Student: A tryptophan sits on a strand of this site, amid hydrophobic and acidic side chains. The protein is the endoribonuclease YbeY from Rhodobacterales, and its partner is a 68-residue minibinder.

Target: MPDSADAPEEVPEFVDIVLEDDRWEDADLPAMAERAARAVGEWLGLDAFQVVVMGCDDARIAALNAEFRGKPKPTNVLSWPAVEFEAREPGAHPEPPGAEELGDIAISYDTCLREAEAQGKPFADHATHLLVHAMLHLAGYDHIDDEDAETMEDAERSILGKLGIPDPYLEHET

Starting binder: NFSLFDSLFELIMLIRKLIRFFRSKGMIEEARKYERLLEKAKKANKEERKEIYRELMEVFEKYNLKPL

How do they meet?

Tutor: All structures here are models, and every verdict on binding is computed from them rather than measured. That tryptophan is target W80. Binder F9 and M13, on the first helix, rest against it, while binder E10, R16, R20 and K42 form salt bridges.

Student: What does R16G+K43V do to the binder?

Tutor: It is predicted to destabilize the complex. Binder R16 pairs with target D16 and E101 and lies against target V52, whereas binder K43 has no lasting contact. Glycine removes that arginine's charge and can loosen a helix, a plausible cause, though the variant cannot be placed reliably.

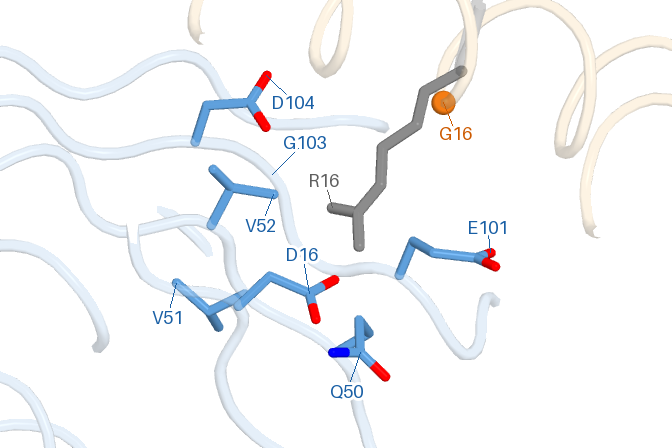
R16G near target D16, V52 and E101, with the old side chain gray, the new residue orange and the target's residues blue. These views use one predicted model apiece and draw its polar contacts as dashes; the text follows the consensus of the predictions, so the two can differ.

Student: And F9Y+R16Y+R20I?

Tutor: These are predicted to destabilize it greatly, leaving no dependable pose. In the starting design, binder F9 nestles among target V52, M54, W80 and D104, and binder R20 pairs with target E101. Adding a hydroxyl to that ring while removing both arginines could disturb packing and charge pairing together.

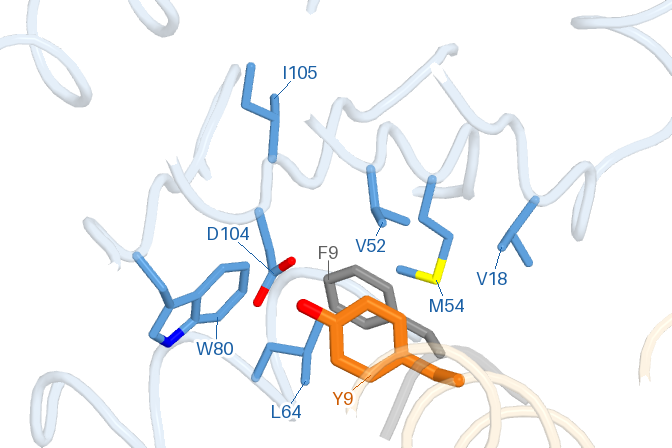
F9Y among target V52, M54, W80 and D104.

Student: What about L8M+R16L+R20K?

Tutor: Strong destabilization is predicted, and the binder's position is uncertain. Binder L8 originally leans on target V18. Methionine stays hydrophobic and lysine stays positive, but leucine cannot replace the salt bridges of binder R16. That makes R16L a suspect, without isolating it.

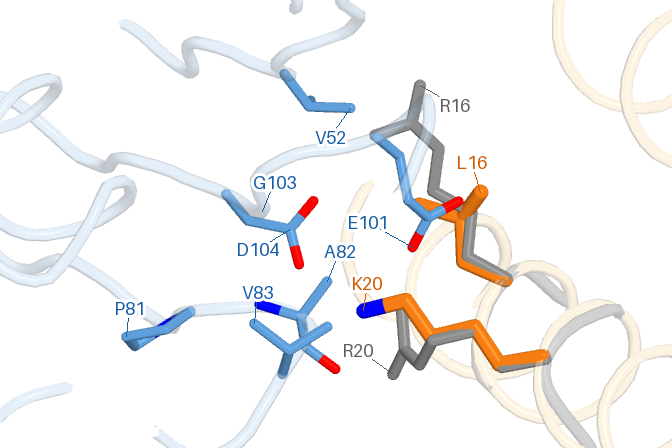
R16L and R20K laid onto the earlier pose, near target V52, A82 and E101.

Student: How does L8F+R23K+K42E fare?

Tutor: It too is predicted to destabilize the complex severely. Binder K42, on the second helix, pairs with target D16, so glutamate could bring repulsion. Phenylalanine may also crowd target V18, while binder R23 only grazes target E100. With no trustworthy pose, these remain inferences, and the starting design is still the current lead.

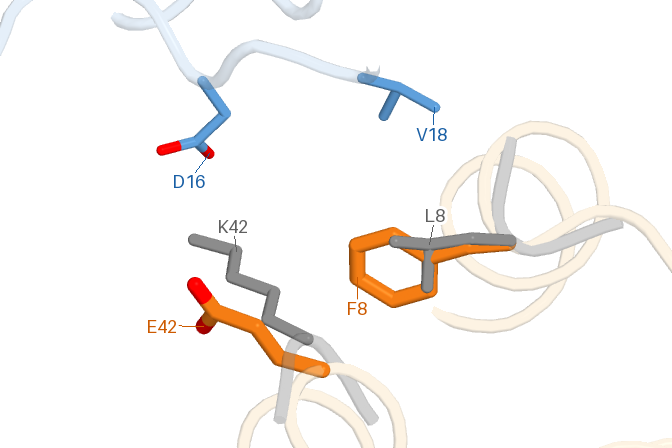
L8F and K42E beside target V18 and D16.

Student: What happens with S7Y+S24E+K33R?

Tutor: This design is predicted to stabilize the complex and becomes the current lead. Binder S7, in the loop before the first helix, hydrogen-bonds to target R60. Tyrosine packs against that arginine instead, offering a broad aromatic face. Binder L4 also gains contact with target E67, and binder F9 with target I105 and A106. The other mutated positions make no steady contact, so S7Y is the likeliest contributor, though it is not tested alone.

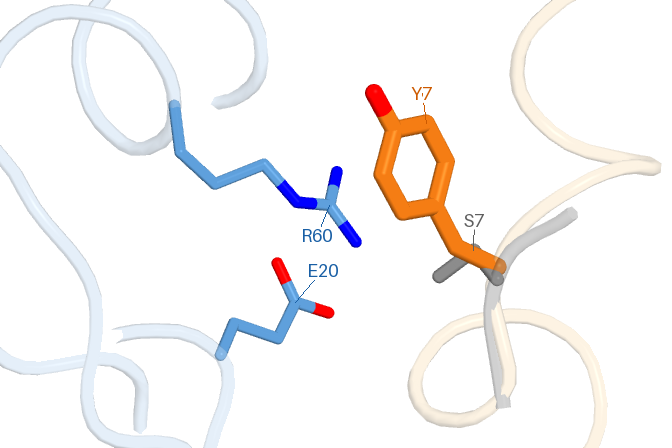
S7Y beside target E20 and R60.

Student: Building on that, what of L8A+I12L+R16W?

Tutor: The prediction is that it destabilizes the complex. Binder A8 hardly reaches target V18, and binder L12 only brushes target V18 and V52, where isoleucine sat against the latter. Binder W16 lies on target Q50 and E101 but loses the salt bridge to target D16, and binder L4 leaves target E67. Thinner packing and lost charge may both matter.

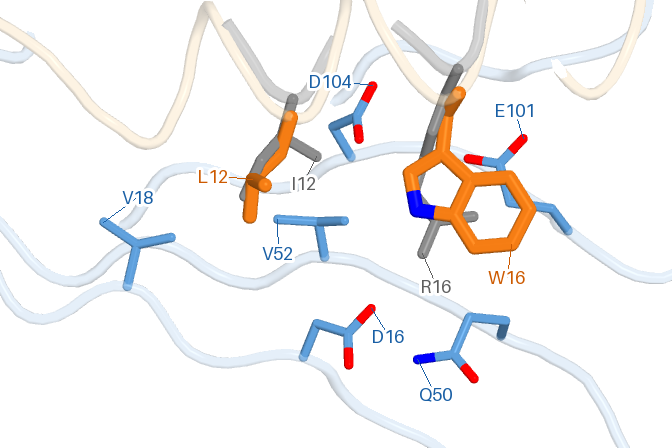
R16W and I12L near target D16, V18, Q50, V52 and E101.

Student: And I12L+L14Q+R16G?

Tutor: That is predicted to destabilize the complex sharply, with no credible placement. Glycine again removes binder R16's contacts with target D16, V52 and E101. Binder L14 has no steady target contact, but a polar replacement might weaken the binder's own fold. The share due to I12L is unknown.

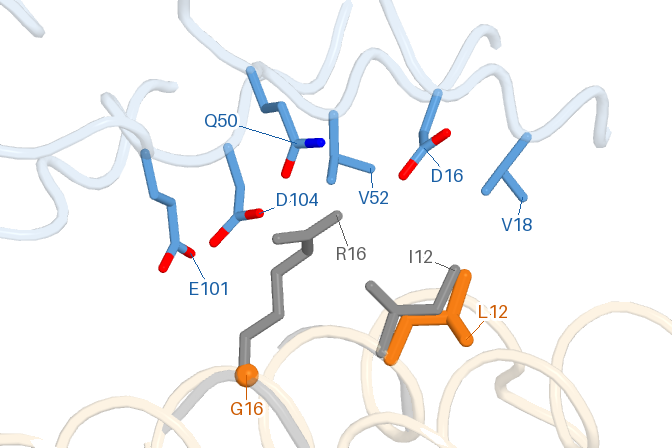
R16G and I12L laid onto the earlier pose, near target D16, V52 and E101.

Student: What does F9Y+R20N give?

Tutor: A large predicted destabilization, even with binder R16 intact, and no reliable pose. In the current lead, binder F9 fills a mostly hydrophobic pocket that includes target M54, W80 and I105, where a hydroxyl may be hard to accommodate. Asparagine is too short and neutral to reproduce binder R20's pairing with target E101. Either could be responsible.

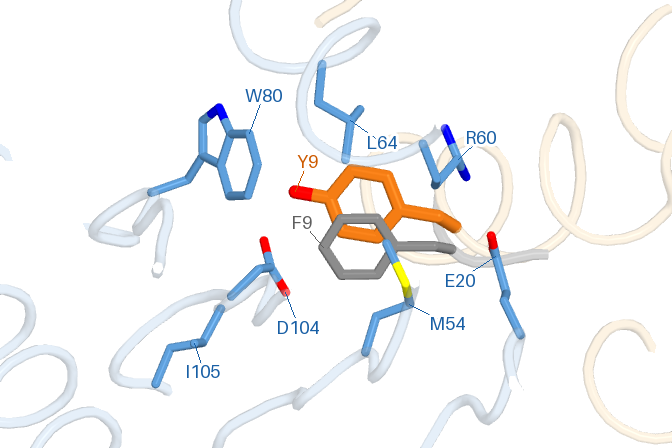
F9Y laid onto the earlier pose, among target M54, W80, D104 and I105.

Student: How about L4R+R20K?

Tutor: The pair is predicted to destabilize the complex. Binder R4 gives up leucine's contact with target E67. Binder K20 finds a salt bridge with target E84, but loses arginine's contacts with target A82 and E101. Positive charge alone may not replace arginine's reach and flat tip.

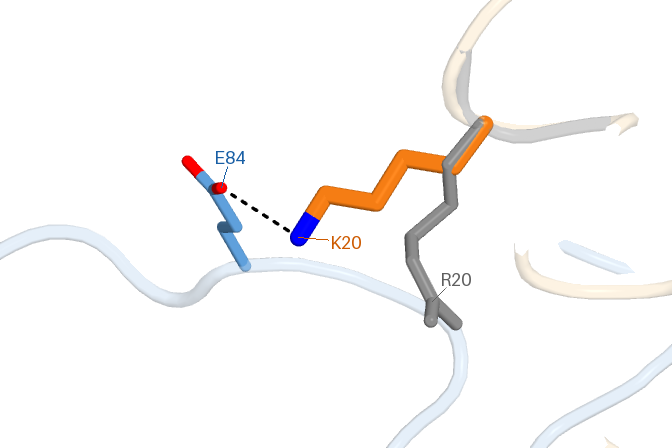
R20K near target E84, with the old binder laid onto the new pose.

Student: And L4G+D6V?

Tutor: These mutations are predicted to stabilize the complex, so both join the current lead. Binder position 4 loses its contact with target E67, and position 6, in the same loop, has no steady contact before or after. The contacts do not explain the gain. It does suggest that binder L4 is dispensable.

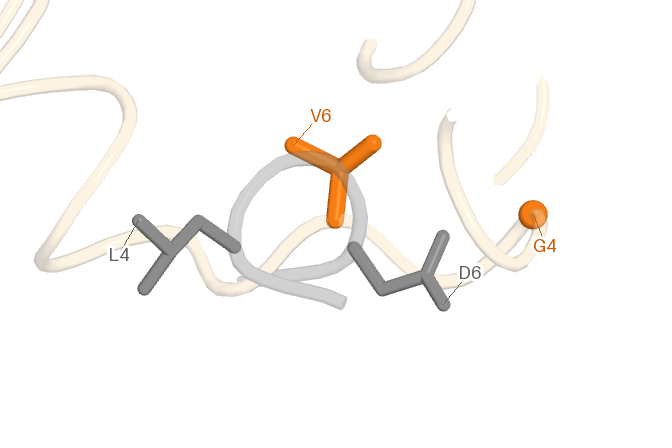
L4G and D6V, with the old binder laid onto the new pose and no target residue close enough to draw.

Student: What comes of L8E+R16D+K42Q?

Tutor: The complex is predicted to be heavily destabilized, and the binder has no convincing position. Binder R16 and K42 both pair with target D16 in the current lead. One turns negative and the other neutral, while L8E puts a charge where leucine meets target V18. All seem poorly matched to this surface.

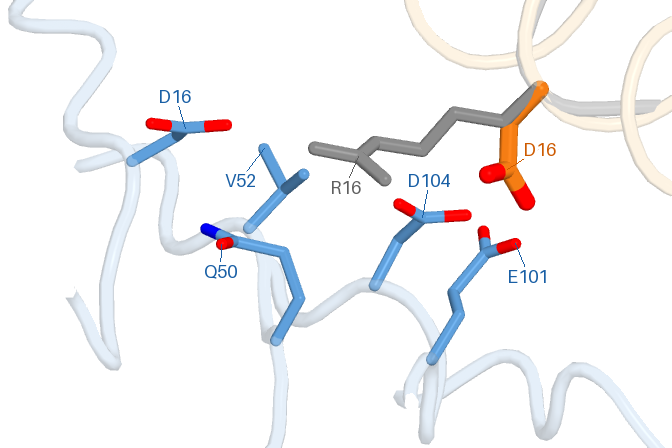
R16D laid onto the earlier pose, near target D16, E101 and D104.

Student: And R16G+E58K?

Tutor: This is predicted to destabilize it by a wide margin, again without a settled pose. Binder E58, on the third helix, has no steady target contact, which points toward losing binder R16 and its salt bridge to target D16. Every design containing R16G fares worse, though it always has company.

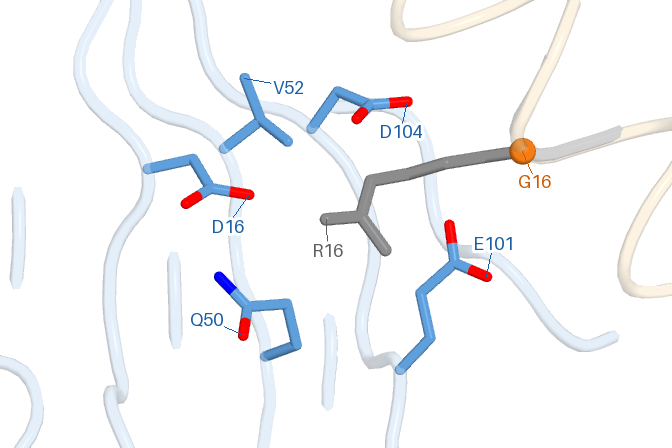
R16G laid onto the earlier pose, near target D16, V52 and E101.

Student: What about Y7K+R33K+E61K?

Tutor: Together they are predicted to destabilize the complex. Binder Y7 rests on target E20 and R60 in the current lead, and lysine trades that packing for a positive charge near target R60. The other mutated positions stay out of steady contact. Binder R16 gains a salt bridge with target D104, apparently too little to compensate.

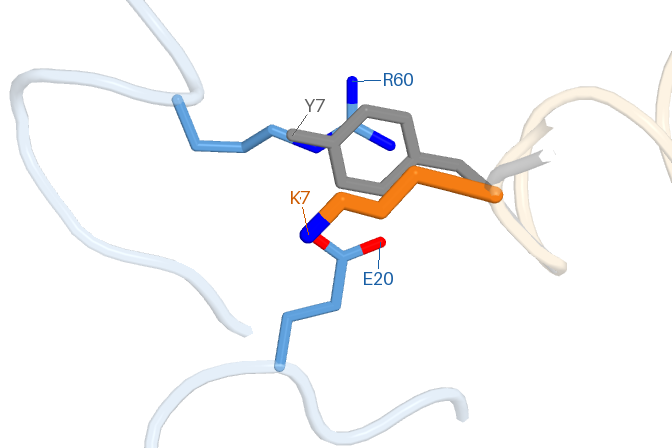
Y7K beside target E20 and R60.

Student: How does I12L+E35R+L38K turn out?

Tutor: It is predicted to stabilize the complex and takes over as the current lead. Binder positions 35 and 38, on the second helix, previously had no steady contact. Now binder R35 pairs with target E101, and binder K38 pairs with target D16 and hydrogen-bonds to target Q50. Binder L12 keeps the contact with target V52.

The pose also shifts. Binder R16 leaves target D16 and V52 and settles against target A82, G103 and D104, while binder R20 loses its salt bridge to target E101. The added positive charges plausibly help, but no mutation can take sole credit.

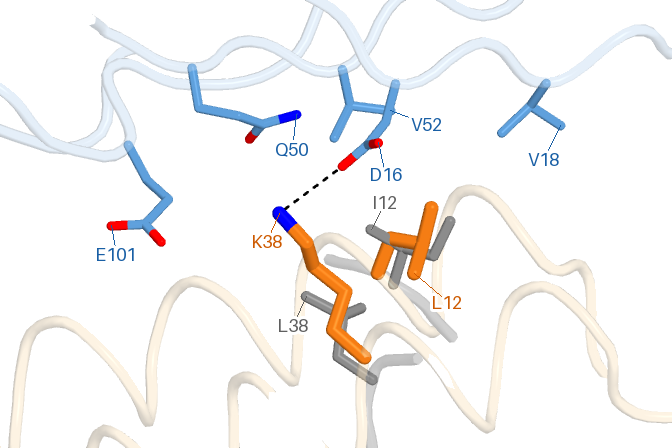
I12L and L38K near target D16, Q50 and V52.

Student: And F9V+R20D+K42Y?

Tutor: Those are predicted to destabilize the complex greatly, and no pose can be trusted. Valine would probably underfill binder F9's pocket. Aspartate puts a negative charge where binder R20 now pairs with target E100, and tyrosine cannot keep binder K42's salt bridge with target D16.

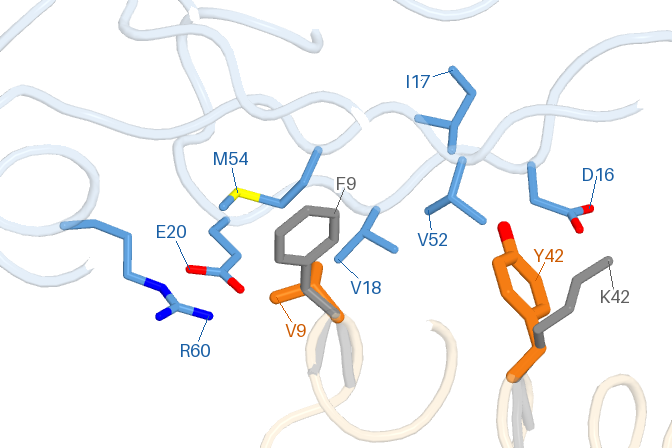
F9V and K42Y laid onto the earlier pose, near target D16, V52 and M54.

Student: Which design is best overall?

Tutor: The one carrying L4G+D6V+S7Y+I12L+S24E+K33R+E35R+L38K. Its interface is modelled with confidence, and it is predicted to be far more stable in complex than the start.

Final binder: NFSGFVYLFELLMLIRKLIRFFREKGMIEEARRYRRLKEKAKKANKEERKEIYRELMEVFEKYNLKPL

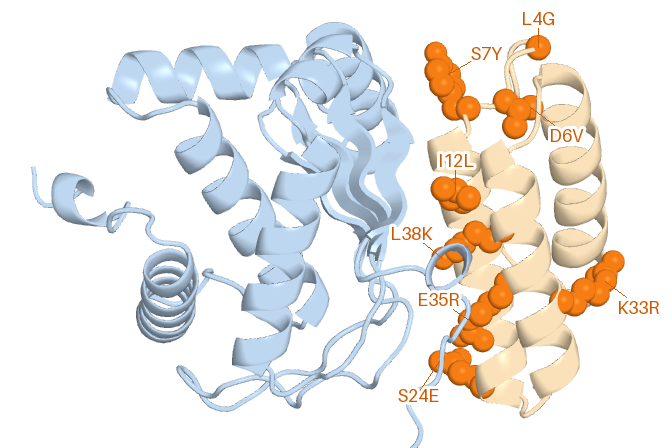
The final complex, with the target pale blue, the binder pale orange and side chains that differ from the start as orange spheres.

Student: So what does this target want?

Tutor: The predictions favor a hydrophobic center with positive charges alongside. Binder F9 fills the pocket formed by target V52, M54, L64, W80, D104, I105 and A106. Around it, binder L8 covers target V18, binder L12 covers target V52, and binder M13 meets target F68 and W80. Target R60 suits an aromatic ring at binder position 7 and a glutamate at position 10.

The acidic patch favors long, positive side chains: binder R16 for target D104, binder R20 and R23 for target E100, binder R35 for target E101, and binder K38 and K42 for target D16.

Since mutations come in groups, individual blame is uncertain. Still, the predictions argue against replacing binder F9, R16 or R20, removing the positive charge at binder position 42, making binder position 8 tiny or charged, and placing lysine beside target R60.